Biochemist: The target is a DUF4440 domain-containing protein from Cohaesibacter: MKANNSELESELLASWTQFREALVRGDTDALRTLLDDDFKLGHMTGYLQPRQEWLKEIEAGEAVYHSIQDAEVTVHLKTESRATVIARTRTEATVGGTKGQWQMSFVTEYMRRPGDWVAMQTHGSAW

The starting design is a 65-residue minibinder: MKIKLAMSLEEFLELLQKFKEYLLEKVEESDEGDEEEKEELEKKIHKRIYTAAYIYLPIYQKQQQ

Folding the sequences together gives this model.
């Protein structure tokens, strides 16, 4: 039995919630299961940061996500196994040793794998 | 008194991109350091550049709101 679109959207919202909450906890073990091995974080400067580099920054306390509050979350199903989640957020974080608060939009591309949705890339930009 | 920035966020990000490209070119042209040392310096450059964007972004966003 195939999942319907409402079920897929609920799964993706839950996946984004797990991702967002893992960031706020600094839980890099959880992030390794949520993010593809080749995941990259695209910064608004164009740099595509490899997963390993980003997780090392989180583990070192150089990237700390104090809070991420969703203002609007939109799910775009491309296929039964590919989707985009667009989260407009208010984010309080420390990046490169500097604490700030931002209206940050996270656009995450997801792929469905057996048992879960895996984030393939996220791009952050201002909204 | 509000501070009005001389350039837009888009213009600022374009300036950062050009500066990043210049710095990365200088690392690649250097005869100093082995491949691992160059990779570490390139990472530091990228980190400095995106950190600068995050430092200034709140100023731009306050002017929008």
């Amino acid at each position: 039995m195939k999942a319907n679109n409402s079920e897929l959207e609920s799964e993706l919202l839950a996946s984004w919630t797990q991702f967002r909450e893992a960031l706020v906890r600094g839980d890099t073990d959880a992030l390794r299961t949520l993010l593809d091995d080749d995941f990259k974080l695209g910064h608004m400067t164009g740099y595509l940061q490899p997963r390993q580099e980003w997780l090392k920054e989180i583990e070192a306390g150089e990237a700390v996500y104090h809070s991420i509050q969703d203002a609007e979350v939109t799910v775009h199903l491309k296929t039964e196994s590919r989707a985009t989640v667009i989260a407009r957020t208010r984010t309080e974080a420390t990046v490169g040793g500097t604490k700030g608060q931002w209206q940050m939009s996270f656009v995450t591309e997801y792929m469905r794998r057996p048992g879960d949705w895996v984030a393939m890339q996220t791009h952050g930009s201002a909204w | 008194m509000k501070i009005k920035l001389a350039m837009s966020l888009e213009e600022f990000l374009e300036l950062l991109q050009k500066f990043k490209e210049y710095l990365l070119e200088k690392v690649e042209e250097s005869d100093e350091g082995d491949e691992e040392e160059k990779e570490e310096l390139e990472k530091k450059i990228h980190k400095r550049i995106y950190t600068a964007a995050y430092i200034y972004l709140p100023i731009y966003q306050k002017q929008q709101q």

Where do they meet?

Structural biologist: The binder's two helices, chiefly the second, cover target strands and loops around His43, Met44, Thr45, Tyr47, Val95 and Trp102, with Glu53 and Glu57 on a neighbouring target helix. All structures and outcomes here are computed, not measured. Each step mutates the parent, meaning the best binder design so far.

Biochemist: The first step combines p.Lys43Tyr, p.Tyr50His and p.Gln64Ala. Tyr50 rests against target His43, Thr45, Tyr47 and Val95 and hydrogen-bonds to Gln49 and Glu57. Lys43 and Gln64 only graze target Glu53 and Trp127, respectively. What happens?

Structural biologist: Predicted binding is greatly reduced. Tyr43 gains a hydrogen bond to target Glu57, but His50 loses Val95 and both hydrogen bonds, and Ala64 makes no lasting contact. Histidine is probably too short to replace tyrosine here.

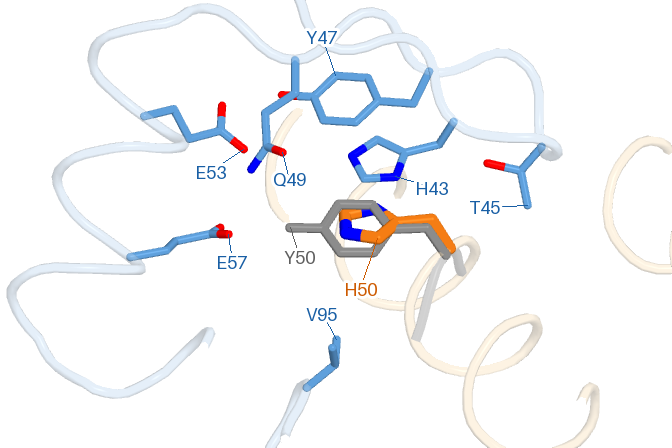
Binder p.Tyr50His near target Tyr47, Gln49 and Glu57, with the old side chain gray, the new one orange and target residues blue. Each close-up shows one of several predicted models, with close polar atoms joined by dashes; some don't hold up in repeat predictions, and the text doesn't count them.

Biochemist: What about p.Leu13Gln and p.His46Asn? Leu13 lies against target Met44, and His46 against target Tyr47.

Structural biologist: The design ranks lower. Asn46 still meets Tyr47, while Gln13 hardly reaches Met44. A polar amide is plausibly a poorer partner for methionine than leucine is.

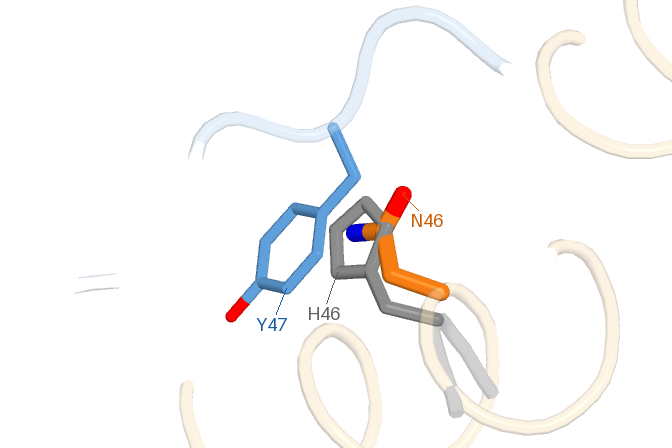
Binder p.His46Asn beside target Tyr47.

Biochemist: Next are p.Tyr50His, p.Tyr54His and p.Leu57Glu. Besides Tyr50's network, Tyr54 contacts target His43, Met44, Val95, Trp102 and Met104, hydrogen-bonding to His43 and, through backbone, to Trp102. Leu57 touches target Met44, Trp102 and Ala126.

Structural biologist: This is predicted to bind far worse, and no reliable complex emerges. Shrinking both rings while putting a charge against a nonpolar surface probably disrupts the centre of the interface.

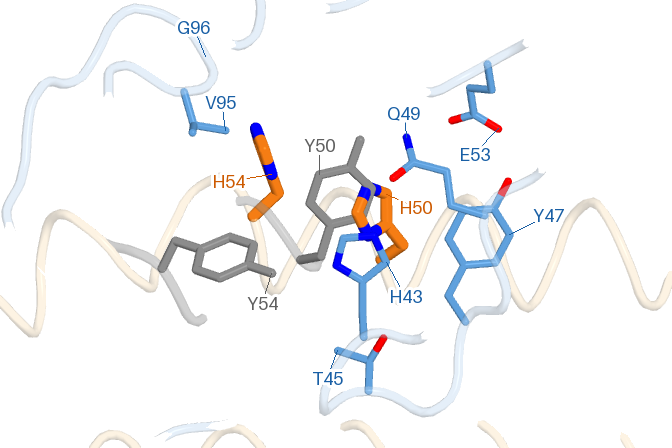
Binder p.Tyr50His and p.Tyr54His near target His43, Tyr47 and Val95.

Biochemist: And p.Tyr50Phe with p.Tyr54Trp, at those same two tyrosines flanking target His43?

Structural biologist: It ranks far lower, with the binder's placement uncertain. Phenylalanine lacks the hydrogen-bonding hydroxyl and tryptophan may be too bulky, so aromatic character alone seems insufficient.

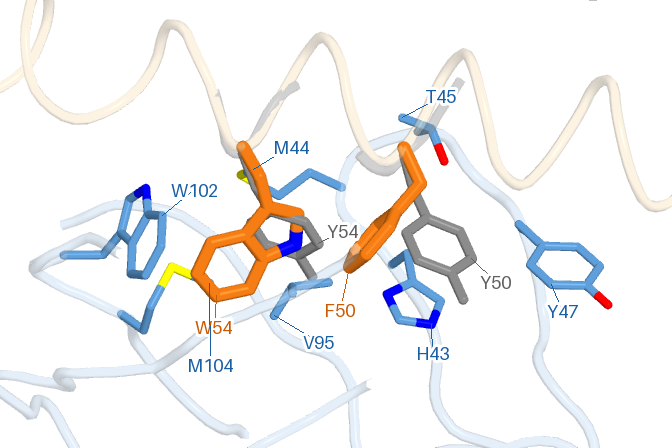
Binder p.Tyr50Phe and p.Tyr54Trp among target His43, Tyr47 and Trp102.

Biochemist: Now p.Leu13Gln, p.Thr51Ala and p.Ile55Trp. Leu13 contacts target Met44, Thr51 skims target Val95 and Gly96, and Ile55 rests on target Thr98.

Structural biologist: The combination is predicted to be deleterious. Ala51 settles against Gly96, but Gln13 and Trp55 only brush their partners. Both designs carrying Gln13 fall behind, which suggests this position prefers a hydrophobic side chain.

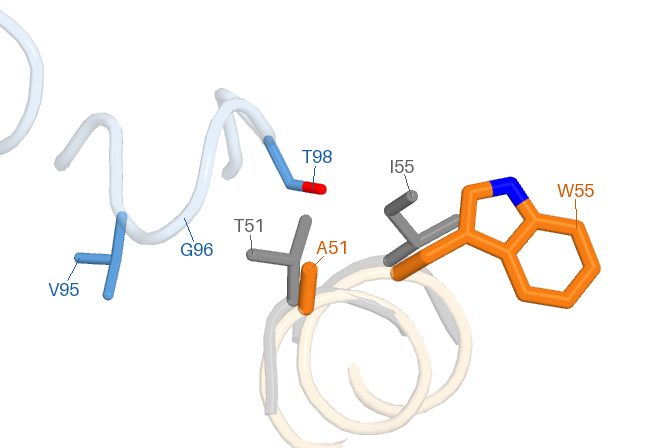
Binder p.Thr51Ala and p.Ile55Trp near target Val95, Gly96 and Thr98.

Biochemist: How do p.Gln17Met, p.Thr51Ser and p.Tyr54Leu fare? Gln17 and Thr51 have only marginal contacts, with target Thr45 and the Val95 region respectively, whereas Tyr54 is central.

Structural biologist: Predicted binding is essentially unchanged, so the parent stays. Leu54 keeps target Val95 and Trp102, including the backbone hydrogen bond, but loses His43, Met44 and Met104. Binder Tyr50 and Ala53 also shed contacts, and Ser51 remains marginal. Met17 now lies against target Thr45 and may compensate.

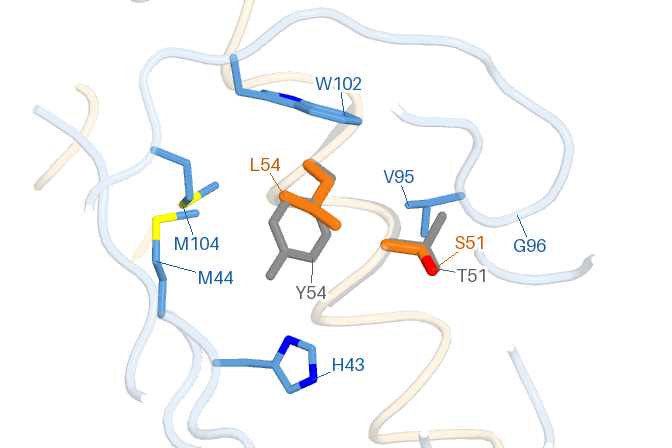
Binder p.Tyr54Leu and p.Thr51Ser near target His43, Val95 and Trp102.

Biochemist: Then p.Ala53Gly and p.Ile55Tyr, where the old residues touch target Met44 and Thr98, respectively?

Structural biologist: That design is predicted to bind more weakly. Tyr55 retains Thr98, and binder Gln17 gains contact with target Thr45 and a hydrogen bond to the Met44 backbone, but Gly53 loses its contact. Glycine may also destabilize the helix.

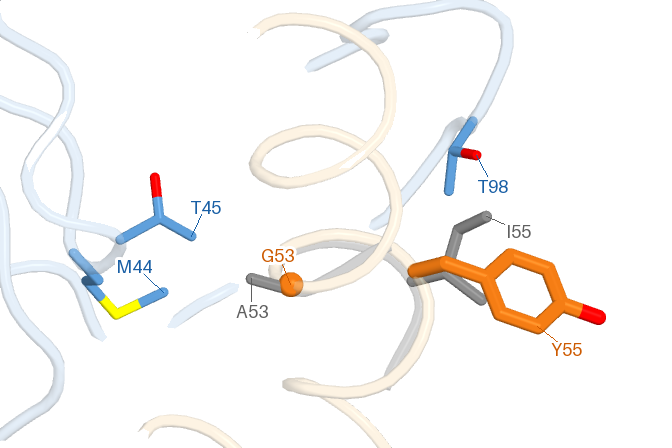
Binder p.Ile55Tyr and p.Ala53Gly near target Met44, Thr45 and Thr98.

Biochemist: Consider p.Tyr50Phe, p.Tyr54Phe and p.Ile55Val, altering both hydrogen-bonding tyrosines and the isoleucine on target Thr98.

Structural biologist: Predicted binding is sharply reduced, with no dependable docking. Losing both hydroxyls is a likely cause, since the parent's hydrogen bonds to target His43, Gln49 and Glu57 probably rely on them, though valine may contribute.

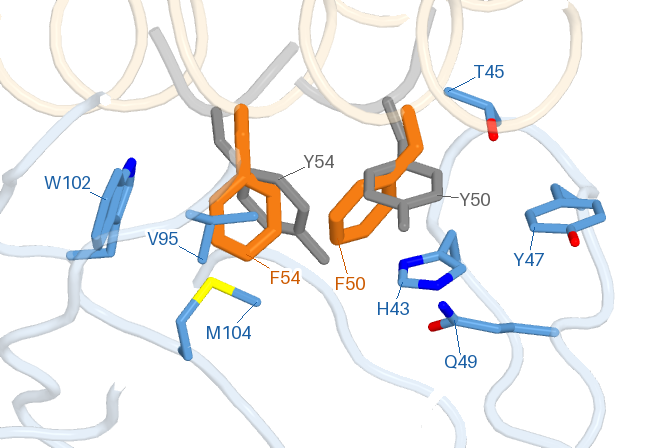
Binder p.Tyr54Phe and p.Tyr50Phe around target His43, Gln49 and Trp102.

Biochemist: What of p.Gln17Val and p.Gln61Lys? Gln17 grazes target Thr45, while Gln61 lies against target Gln103 and hydrogen-bonds to its backbone.

Structural biologist: They are predicted to bind worse together. Val17 gains packing against Thr45, but Lys61 finds no stable partner, and binder Ala53 leaves target Met44. Those losses may outweigh the gain.

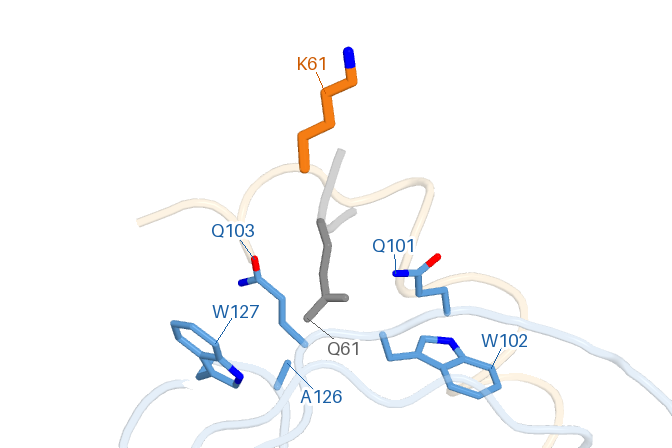
Binder p.Gln61Lys near target Trp102, Gln103 and Trp127.

Biochemist: Take p.Lys47Asp, p.Ala53Gln and p.Tyr54Phe. Lys47 forms salt bridges with target Glu57 and Glu62, and both Ala53 and Tyr54 contact target Met44.

Structural biologist: This ranks much lower and yields no trustworthy arrangement. Aspartate would be expected to repel the two glutamates, although crowding at 53 or the missing hydroxyl could also matter.

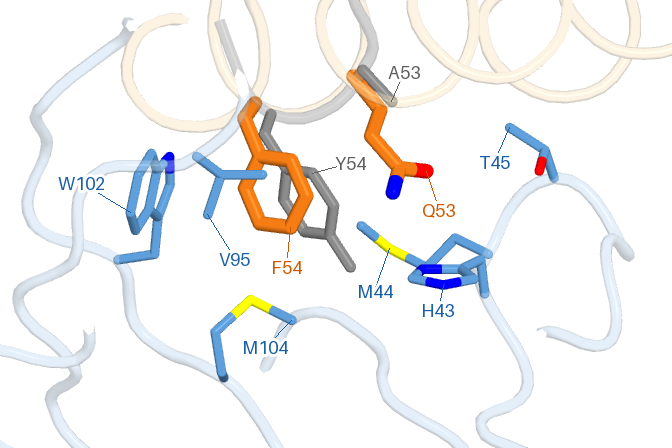
Binder p.Tyr54Phe and p.Ala53Gln near target His43, Met44 and Trp102.

Biochemist: And p.Lys43Thr, p.Pro58Ile and p.Gln61Asn? The old residues respectively skim target Glu53, rest on Trp102 and hydrogen-bond to Gln103.

Structural biologist: The set is predicted to be neutral and is not kept. Thr43 meets Glu53, Ile58 retains Trp102, and binder Lys47 adds packing against target Glu57. Asn61 loses Gln103, so that contact appears dispensable, at least alongside these gains.

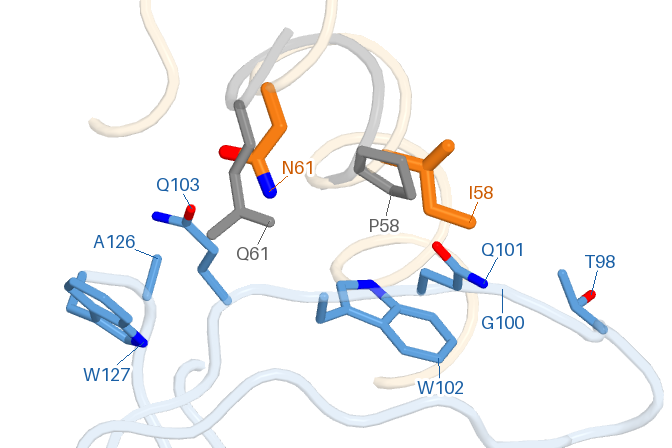
Binder p.Pro58Ile and p.Gln61Asn near target Trp102 and Gln103.

Biochemist: Next come p.Ala53Phe, p.Tyr54Leu and p.Gln61Lys, at positions touching target Met44, Trp102 and Gln103, respectively.

Structural biologist: The design is predicted to bind much more weakly, and its position cannot be resolved. Leu54 is tolerated in an earlier combination and Lys61 accompanies a smaller drop, so I suspect phenylalanine overfills the space beside Met44.

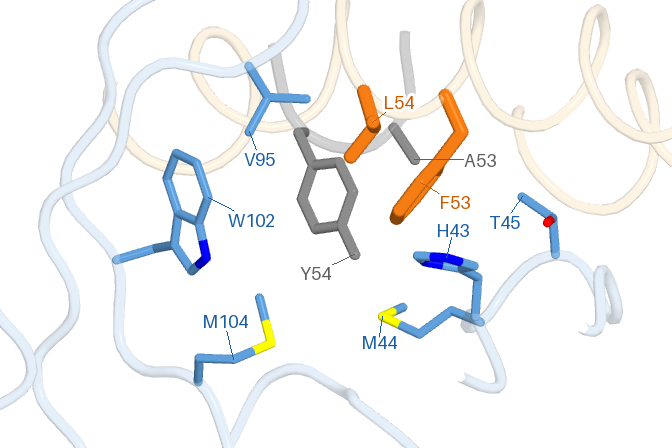
Binder p.Tyr54Leu and p.Ala53Phe near target Met44, Val95 and Trp102.

Biochemist: What about p.Lys20Leu, p.Lys43Arg and p.Pro58Ala? Lys20 hydrogen-bonds to the target Thr45 backbone, Lys43 grazes target Glu53, and Pro58 sits against target Trp102.

Structural biologist: Predicted binding is improved, and this becomes the parent. Arg43 lies against Glu53 and forms a salt bridge, Ala58 keeps Trp102, and Leu20 gives up the hydrogen bond. The new charge pair may help, as may removing a proline from the helix, but neither is isolated.

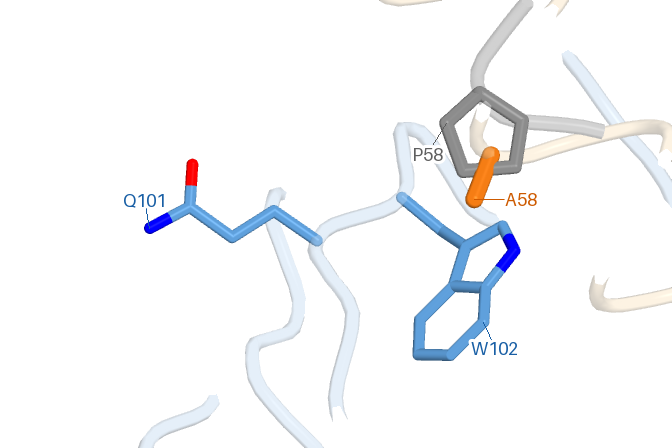
Binder p.Pro58Ala beside target Gln101 and Trp102.

Biochemist: On that parent, how do p.Thr51Glu and p.Tyr54Arg do? Thr51 is close to target Val95 and Gly96, and Tyr54 still spans the central patch.

Structural biologist: They are predicted to be strongly deleterious, leaving no credible binding geometry. Charged groups are probably costly to bury beside target Val95, Trp102 and the methionines.

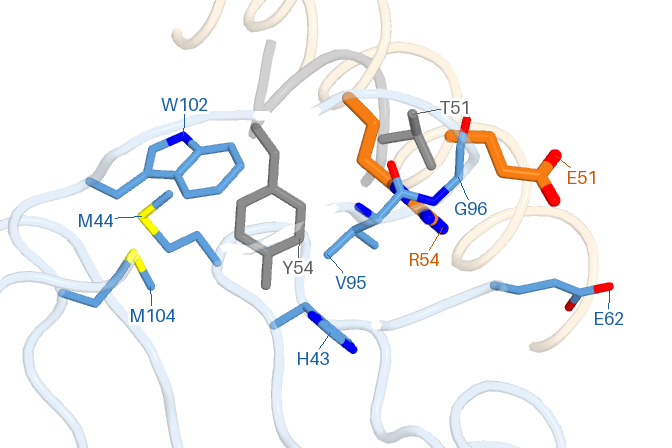
Binder p.Tyr54Arg and p.Thr51Glu near target Val95, Trp102 and Met104.

Biochemist: Then p.Leu9Val and p.Ile49Val? Leu9 just reaches target Ala126, and Ile49 contacts target Thr45.

Structural biologist: It ranks about level, and the parent is retained. Val9 has no lasting contact, Val49 keeps Thr45, and binder Leu13 gains contact with target Met44. Slight trimming seems affordable here.

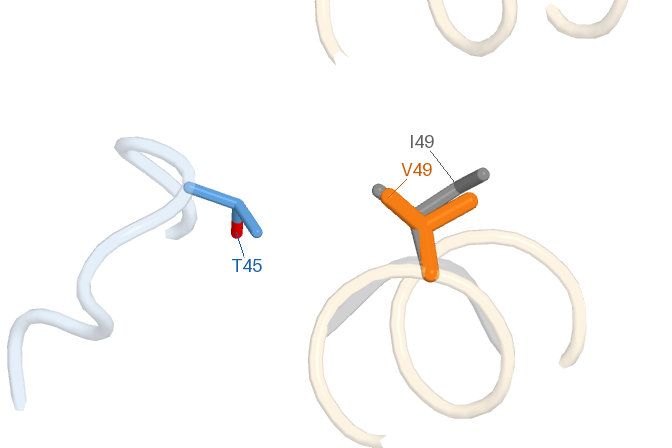
Binder p.Ile49Val beside target Thr45.

Biochemist: Now p.Lys2Glu, p.Tyr50Asn and p.Tyr54Gln. Lys2, in a loop, has no persistent target contact, while both tyrosines hold their hydrogen bonds.

Structural biologist: This is predicted to bind far worse. Glu2 stays unengaged. Asn50 hydrogen-bonds to target Thr45 instead of Gln49 and Glu57, and Gln54 keeps only target Trp102. Small amides apparently cannot replace the surface the rings cover.

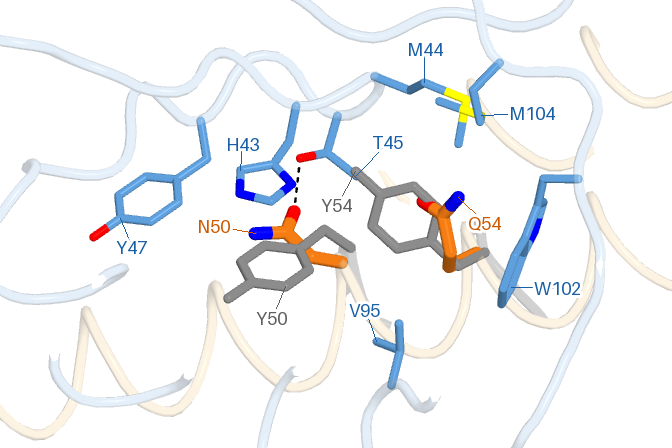
Binder p.Tyr50Asn and p.Tyr54Gln among target His43, Thr45 and Trp102.

Biochemist: What follows from p.Leu9Thr, p.Ala58Thr and p.Gln61Arg, whose old residues respectively brush target Ala126, touch Trp102 and hydrogen-bond to Gln103?

Structural biologist: Predicted binding is greatly reduced. Thr58 hydrogen-bonds to Trp102, but Thr9 and Arg61 lack stable partners, and binder Tyr54 loses target His43. Other designs absorb similar losses, so the contacts don't fully explain so large a drop.

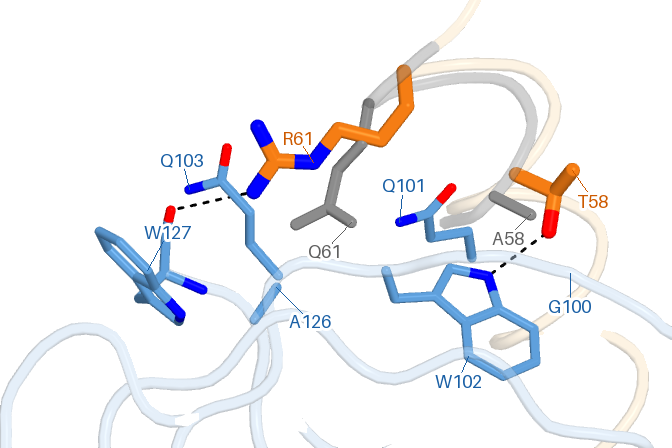
Binder p.Gln61Arg and p.Ala58Thr near target Trp102 and Gln103.

Biochemist: And p.Leu9Phe with p.Gln17Lys, in the first helix? The old residues make only glancing contact with target Ala126 and Thr45, respectively.

Structural biologist: The pair is predicted to bind more tightly and joins the parent. Phe9 reaches target Met44, Lys17 lies along Thr45, and binder Leu13 now contacts both. The first helix probably covers this loop more fully, though the mutations' shares cannot be separated.

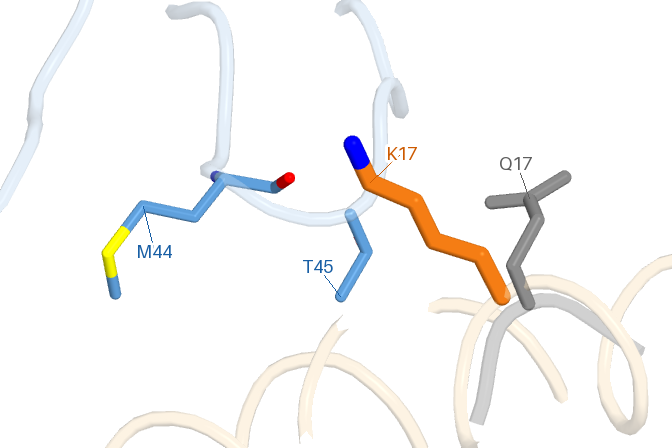
Binder p.Gln17Lys near target Met44 and Thr45.

Biochemist: How about p.Leu13Met, p.Leu16Thr and p.Tyr50Ile? Leu13 touches target Met44 and Thr45, Leu16 skims Thr45, and Tyr50 hydrogen-bonds to target Gln49 and Glu57.

Structural biologist: It ranks lower. Met13 keeps both contacts and Thr16 has none. Ile50 preserves the packing but neither hydrogen bond. Binder Lys47 also loses target Glu62, Ile49 loses Thr45, and Tyr54 loses its His43 hydrogen bond, suggesting Tyr50 helps position its neighbours.

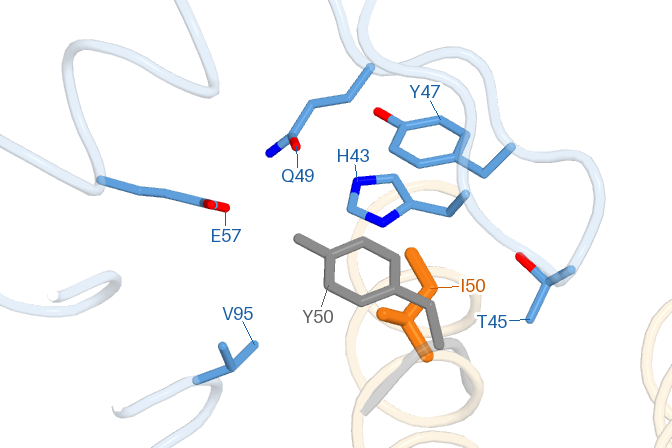
Binder p.Tyr50Ile near target Tyr47, Gln49 and Glu57.

Biochemist: Which design is best overall?

Structural biologist: The one carrying p.Leu9Phe, p.Gln17Lys, p.Lys20Leu, p.Lys43Arg and p.Pro58Ala: MKIKLAMSFEEFLELLKKFLEYLLEKVEESDEGDEEEKEELERKIHKRIYTAAYIYLAIYQKQQQ

It is predicted to bind far better than the start, with a confidently modelled interface.

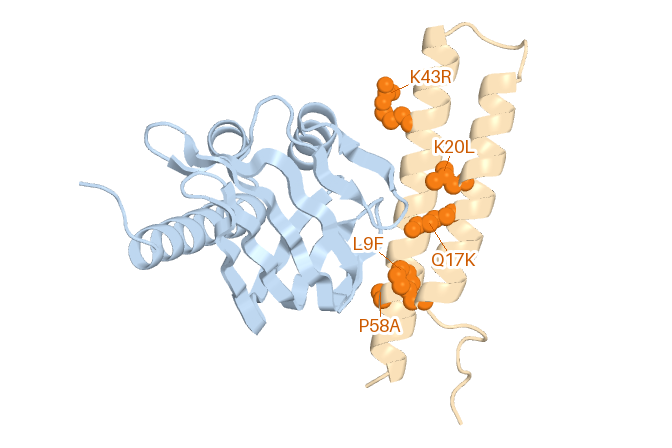
The final complex, with the target pale blue, the binder pale orange and side chains differing from the start as orange spheres.

Biochemist: So what does this target want from a binder?

Structural biologist: Since mutations come in groups, individual preferences are inferences. The predictions favor tyrosine at binder position 50, combining packing with hydrogen bonds to target Gln49 and Glu57; every design replacing it ranks lower. They favor Tyr54 and Leu57 on the target's Met44 and Trp102 patch, although Leu54 is tolerated once.

Around that centre, they favor Phe9, Leu13 and Lys17 covering target Met44 and Thr45, and Lys47 facing target Glu57 and Glu62. Arg43 suits target Glu53, though the final model shows packing there without the salt bridge. Alanine suits binder positions 53 and 58, isoleucine 55, and glutamine 61.

They disfavor removing both tyrosine hydroxyls, placing charges in the central patch, and an acid at 47. Glutamine at 13, glycine or bulk at 53, large aromatics at 55, and lysine or arginine at 61 also appear only in designs predicted to bind worse.